The target is a bacterial YCII-related domain-containing protein.

Target sequence: MPKYIYIYHGGSKPETEAEQQRVMAAWGAWMEDLGPKLADGGAPVGQSKTVTKDGVSDDGGANPISGYSMVEATDHDEAAKMAAGCPILDDGGTVEIAEILPM

Starting minibinder sequence: SSGFNSAFFFFALIGALVKARRTGDPKALLEEFRRLPLEMAEQFYEFVEKNYPDAPEILRRLKEILREMRR

Predicted complex (target, then binder):
Amino acid sequence: MPKYIYIYHGGSKPETEAEQQRVMAAWGAWMEDLGPKLADGGAPVGQSKTVTKDGVSDDGGANPISGYSMVEATDHDEAAKMAAGCPILDDGGTVEIAEILPM
Amino acid sequence: SSGFNSAFFFFALIGALVKARRTGDPKALLEEFRRLPLEMAEQFYEFVEKNYPDAPEILRRLKEILREMRR
Repeated sequence: MPKYIYIYHGGSKPETEAEQQRVMAAWGAWMEDLGPKLADGGAPVGQSKTVTKDGVSDDGGANPISGYSMVEATDHDEAAKMAAGCPILDDGGTVEIAEILPM
Repeated sequence: SSGFNSAFFFFALIGALVKARRTGDPKALLEEFRRLPLEMAEQFYEFVEKNYPDAPEILRRLKEILREMRR
């Protein structure tokens, strides 16, 4: 089955323990809905660096990544439908979706 | 806020929890749980207790680790 990377951008840090618990519950519900299609729960990431021929920048440009997950889906449209439930969308973030090409 | 962004760290732990429930193998979940600061581990345990009361073996394993961390 094709594998897709979900690259997270943005998202807000919860301000209270109550808000954090609500956000965690939303992630739990979404990931339970993904079920076996969730290939890798992923990880959050810290501040980016960008390396070019001209040097190193201490940022990820205009839209740095904030984390990732991986899913299996039959095609790109299904992967996008699955991502529509991601809690980060309610926290000012987005999910960028690309196929991990088979090697 | 130096080493951990707690909000994003929890989604990865939640992913490991979901996988542990589906597969019956909690190894990855428990390894990541042990690395948490105690306060975060207590918050995650509370979350699991409230939202996954139907996972008593996972709860038992997490509680054992919390007890070790409190020493």

All structures and binding changes here come from a computational model judging predicted interfaces, not from measurement.

The first trial makes three replacements in the binder's first helix: F10R, A12M and R21N. Phe10 rests on target Met24, Ala12 grazes the target's Gly41–Pro44 loop, and Arg21 forms a salt bridge with target Glu32. The predicted verdict is a severely impaired binder, so the starting design remains the template. Arg10 keeps Met24 and hydrogen-bonds to target Gln20, and Met12 gains nothing, but Asn21 loses the bridge. That loss may contribute, as may placing a charge against methionine.

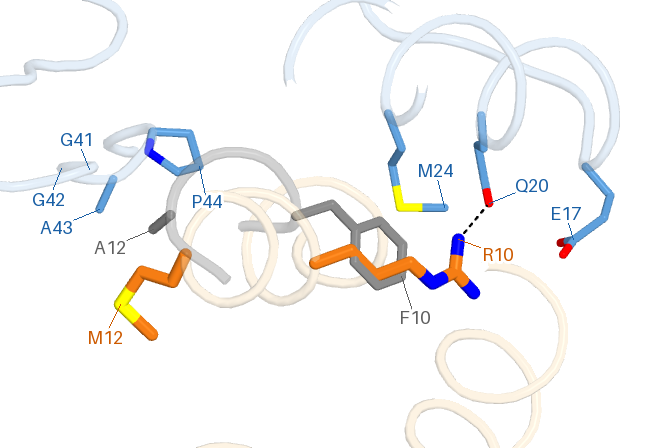
F10R and A12M near target Gln20, Met24 and Gly41–Pro44, with old side chains gray, new ones orange and target residues blue. Here and below, any dashes link polar atoms that lie close in one sampled model; the text goes by what most predictions agree on, which may be fewer bonds.

Next come F11I, G15N and F44Y. Binder Phe11 sits among target Tyr8, Trp27, Ala43 and Pro44, while Gly15 and Phe44 only skim the target. The combination seems to hurt predicted binding. Asn15 gains target Met31 and Gly41, and Tyr44 meets target Met24, but Ile11 retains only Trp27. Isoleucine, branched close to the backbone, may fit this hydrophobic pocket poorly.

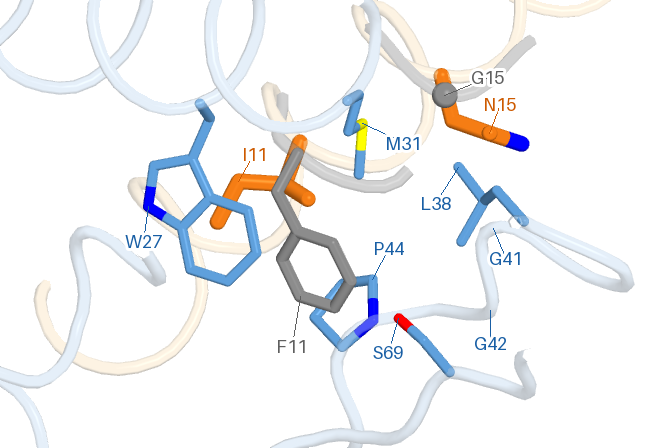
F11I and G15N near target Trp27, Met31, Gly41 and Pro44.

F11L replaces the same pocket phenylalanine, this time alone. The predicted call is enhanced binding, and this becomes the template. Leu11 keeps target Trp27 and Ala43 and adds Met31 and Gly42, while binder Phe8 now reaches target Tyr8. Leucine probably fills the pocket while leaving its neighbour more room.

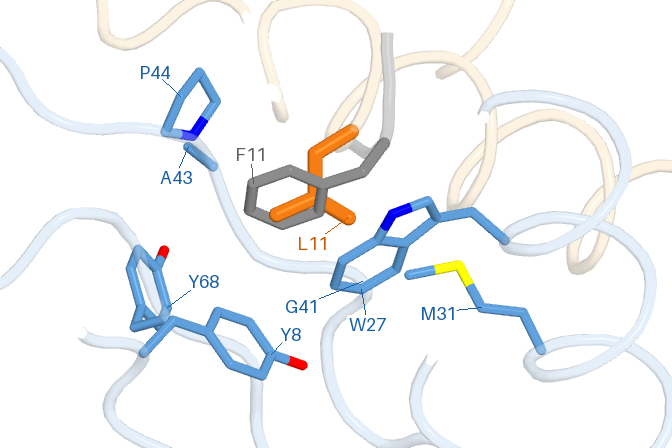
F11L among target Tyr8, Trp27, Met31 and Ala43.

S6N changes a binder loop serine that brushes target Lys13 and Pro14. The variant is predicted to bind about as well and is not kept. Asn6 remains just as peripheral, which likely explains the tie.

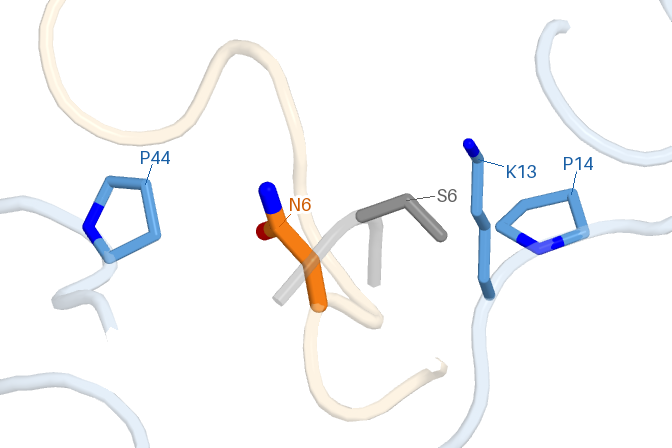
S6N beside target Lys13 and Pro14.

N5I and I14M replace a loop asparagine grazing target Gly11 and a first-helix isoleucine seated on target Met24 and Trp27. As far as modelled binding goes, the pair is detrimental. Ile5 gains a backbone hydrogen bond with target Gln20, but Met14 makes only glancing contacts. Flexible methionine may cover this patch less snugly than isoleucine.

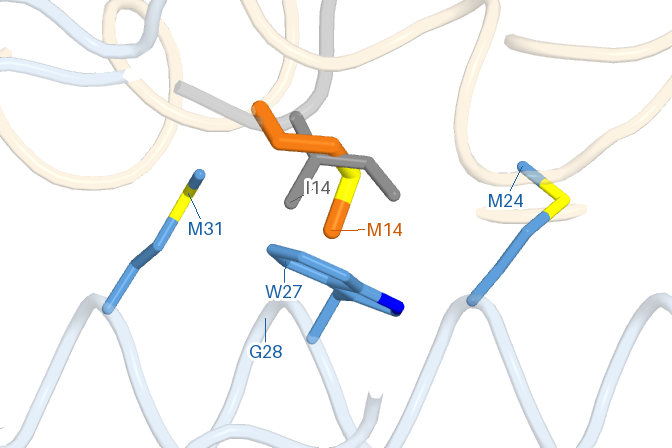
I14M facing target Met24, Trp27, Gly28 and Met31.

F9T, F10L and V18L all fall in the first helix, where Phe9 skims target Pro44, Phe10 covers target Met24, and Val18 lies against target Met31 and Glu32. The computed verdict is a large loss. Each new residue keeps its partners, yet binder Leu11, Ile14 and Arg22 lose target Gly42, Trp27 and Gly35, respectively. The whole helix may sit less well, though no single replacement can be blamed.

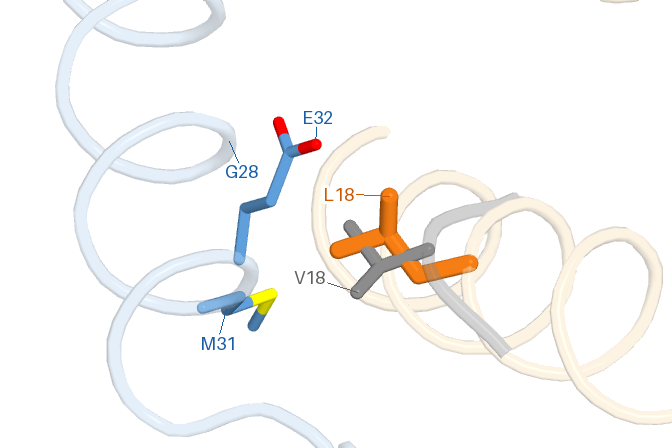
V18L beside target Gly28, Met31 and Glu32.

L11F and V18E restore phenylalanine where leucine meets target Trp27, and replace the valine against target Met31 and Glu32. The model returns a greatly impaired binder. Phe11 touches more of the pocket than leucine does, so extra contact need not mean a better fit. Glu18 keeps valine's partners and probably adds to the cost by setting one acid beside another.

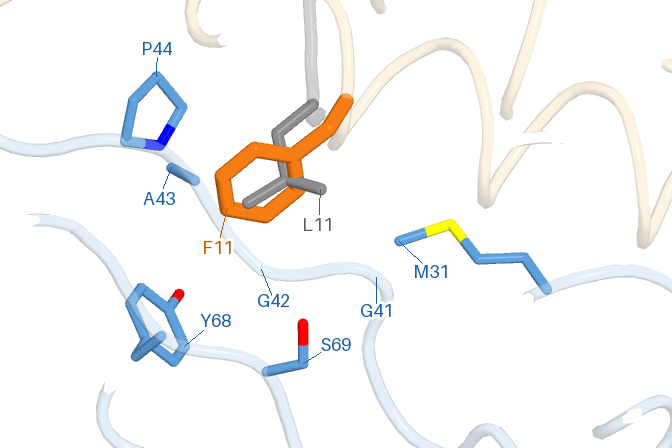
L11F among target Met31, Gly41–Pro44 and Tyr68.

A7P changes a binder loop alanine lightly touching target Pro14, Val23 and Trp27. It seems binding-neutral in the prediction, and the template stands. Pro7 settles against target Pro14, apparently too small a gain to matter.

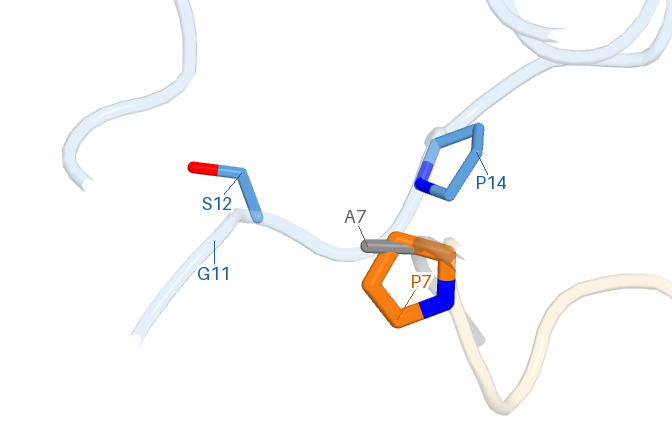
A7P near target Gly11, Ser12 and Pro14.

S6Q and R21K alter the serine near target Lys13 and the arginine paired with target Glu32. Together they do essentially nothing to predicted binding, and neither is retained. Gln6 reaches target Gln20, and Lys21 preserves the salt bridge, suggesting that either positive side chain can serve.

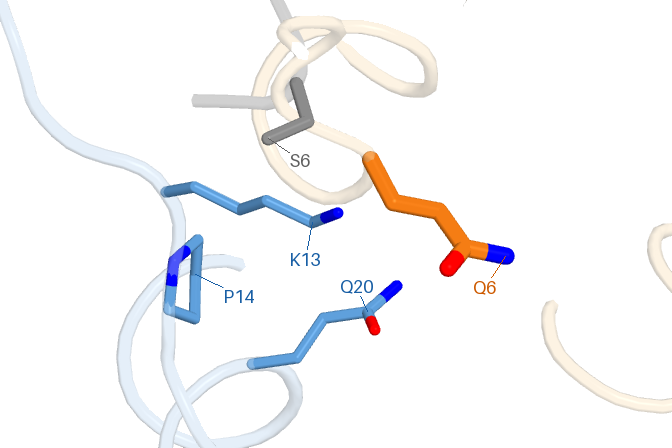
S6Q near target Lys13, Pro14 and Gln20.

S6N returns with F9Y, at positions that just brush target Lys13 and Pro44, respectively. This variant is expected to bind about as well as the template, which stays. Both new side chains remain marginal, so tyrosine's added hydroxyl presumably has little to engage.

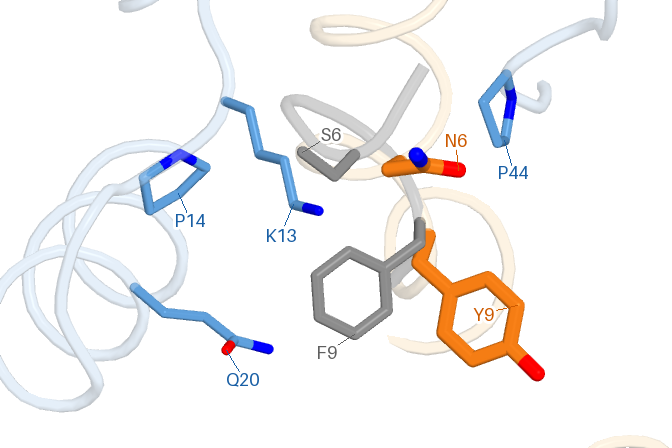
S6N and F9Y near target Lys13, Pro14 and Pro44.

A12L and F47I replace the alanine near target Gly42 and a third-helix phenylalanine spanning target Met24 and Ala25. For predicted binding, the pair is strongly detrimental. Leu12 gains nothing, and Ile47 loses Ala25. The ring's broad face may be needed to cover the target helix, although the trial does not isolate it.

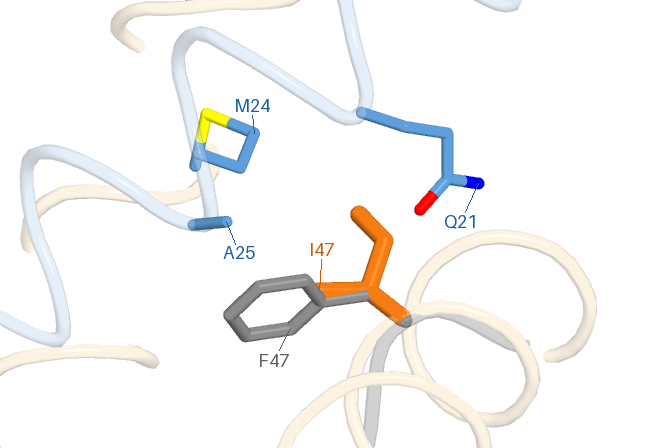
F47I opposite target Gln21, Met24 and Ala25.

E46K reverses the charge of a third-helix glutamate that grazes target Gln21. The computed verdict is neutral, so Glu46 stays. Lys46 does form a salt bridge with target Glu17, but such pairs often yield little at an interface's edge, where water competes.

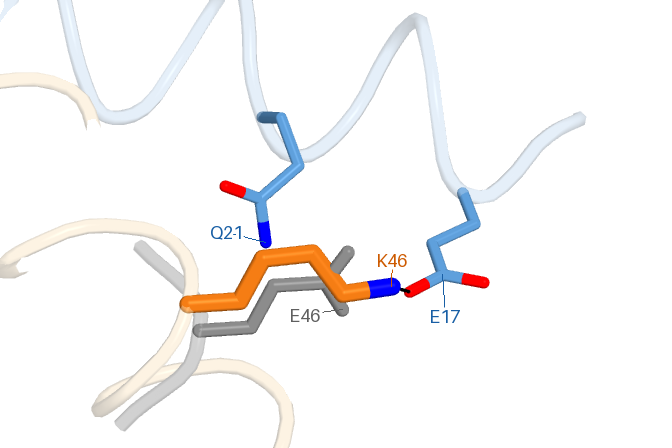
E46K near target Glu17 and Gln21.

F4L, F8L and Q43Y come together. Loop residue Phe4 skims target Val45 and Gly46; Phe8 nestles among target Tyr8, Trp27, Pro44, Ser66 and Ile88; and third-helix Gln43 hydrogen-bonds with target Gln20 and Gln21. The prediction is an improved binder, which becomes the template. Leu4 now lies along target Pro14–Glu17, Leu8 keeps Trp27, Pro44 and Ser66, and Tyr43 bonds to both glutamines while leaning on them and on target Met24. Wider coverage around the start of that target helix may explain the gain, but the credit cannot be divided.

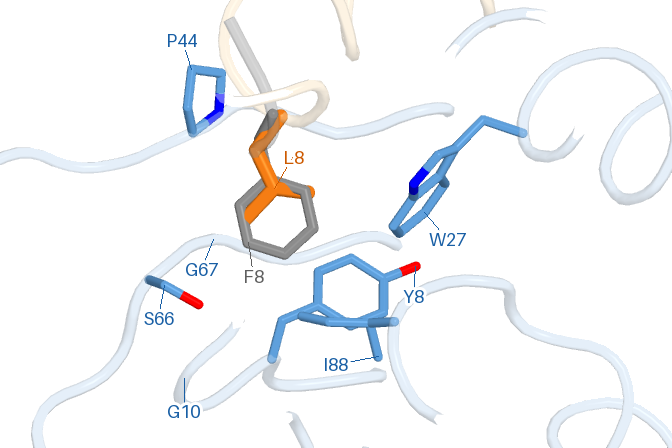
F8L among target Tyr8, Trp27, Pro44, Ser66 and Ile88.

L11P and N51D replace the leucine enclosed by target Tyr8, Trp27, Met31, Gly42 and Ala43, and a third-helix asparagine near target Gln21 and Ala25. They seem to hurt modelled binding badly. Pro11 holds only Trp27, binder Leu8 loses target Pro44, and Asp51 stays peripheral. Proline probably reaches too little of the pocket and may distort the helix.

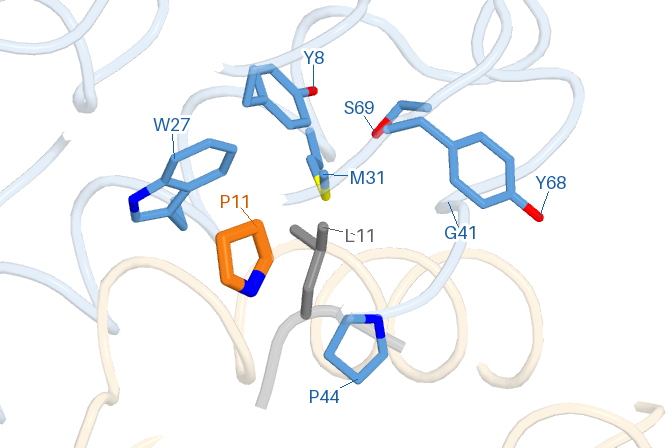
L11P among target Tyr8, Trp27, Met31 and Pro44.

A12P and Y43I change the alanine grazing target Gly42 and the tyrosine on target Gln20, Gln21 and Met24. The predicted call is stronger binding, and both enter the template. Pro12 fits against target Ala43 and Pro44, while Ile43 keeps Met24 and makes a backbone hydrogen bond with Gln21. Target Met31 passes from binder Leu11 to Ile14. Proline's compact ring may suit a loop that methionine and leucine hardly engaged, though either replacement could drive the gain.

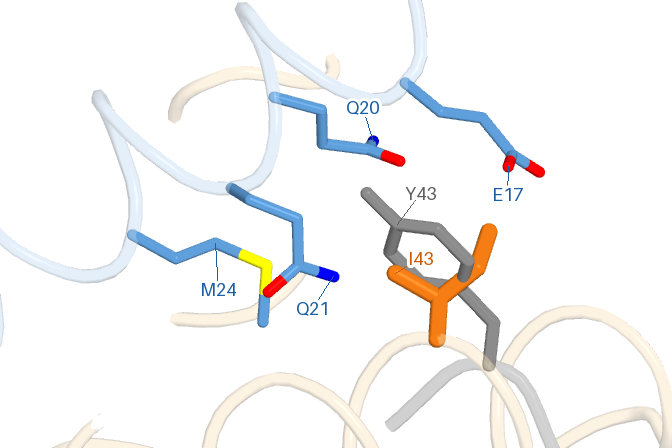
Y43I near target Glu17, Gln20, Gln21 and Met24.

In the trial of F47D, N51T and Y52F, Phe47 initially covers target Met24 and Ala25, Asn51 brushes that alanine, and loop residue Tyr52 leans on target Glu32. The variant is predicted to bind far worse. Asp47 keeps Met24 and hydrogen-bonds to target Gln20, and Thr51 meets Ala25, but Phe52 loosens, and binder Phe10 and Ile43 both lose Met24. A charge in place of the ring plausibly disrupts the hydrophobic cluster around that methionine.

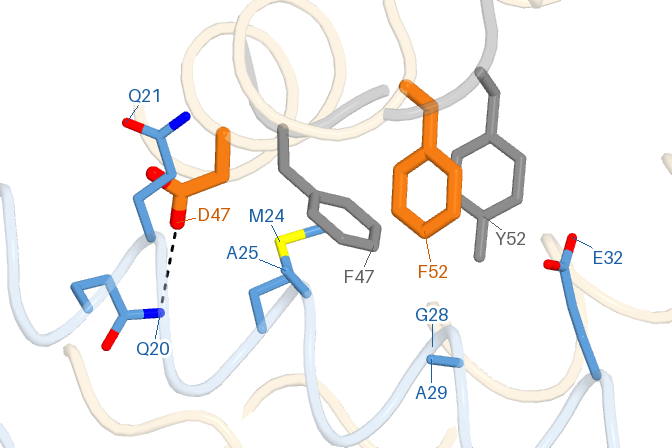
F47D and Y52F near target Gln20, Met24, Ala25 and Glu32.

A28E and E46R change a second-helix alanine away from the interface and the glutamate now lying against target Gln21, close to the like charge of Glu17. As far as predicted binding goes, they are neutral and are not kept. Glu28 finds no lasting partner on the target. Arg46 bridges to Glu17, but binder Ile43 loses target Met24, perhaps cancelling any benefit.

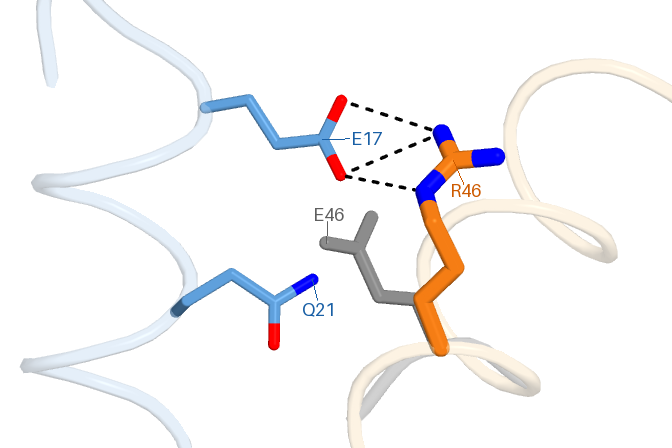
E46R near target Glu17 and Gln21.

The best design is therefore the template carrying F4L, F8L, F11L, A12P and Q43I relative to the start. It is predicted to bind far better than the starting design, and its interface is modelled with confidence.

Final sequence: SSGLNSALFFLPLIGALVKARRTGDPKALLEEFRRLPLEMAEIFYEFVEKNYPDAPEILRRLKEILREMRR

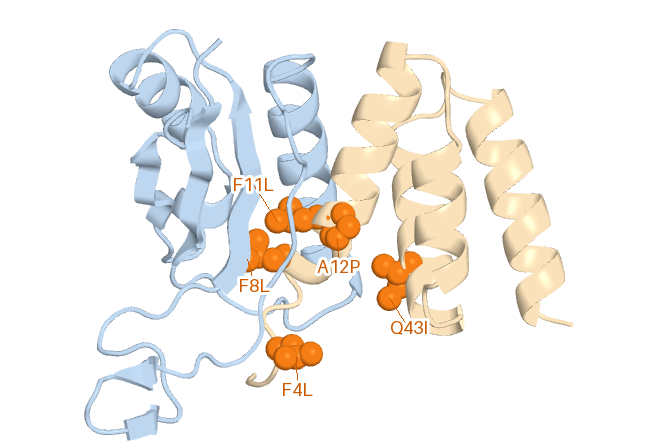
The final complex, with the target pale blue, the binder pale orange and side chains that differ from the start as orange spheres.

The predictions favor a closely fitted hydrophobic face. The clearest preference is leucine at binder position 11, against target Tyr8, Trp27 and Ala43. Leucine at 8 and proline at 12 suit the region around target Pro44, though they, like Leu4 and Ile43, were tested only in combination. Binder Phe10, Ile14, Ile43 and Phe47 surround target Met24, with aromatic rings apparently preferred at 10 and 47. Toward target Met31 and Glu32, the favored pattern is a small nonpolar residue at 18 and a positive charge at 21.

Phenylalanine at 11 is disfavored despite its many contacts. The combined trials also caution against isoleucine or proline there, long side chains at 12, methionine at 14, acids at 18 or 47, and losing the salt bridge at 21. Replacements at binder loop positions 6 and 7, and new salt bridges to target Glu17, bring no predicted gain.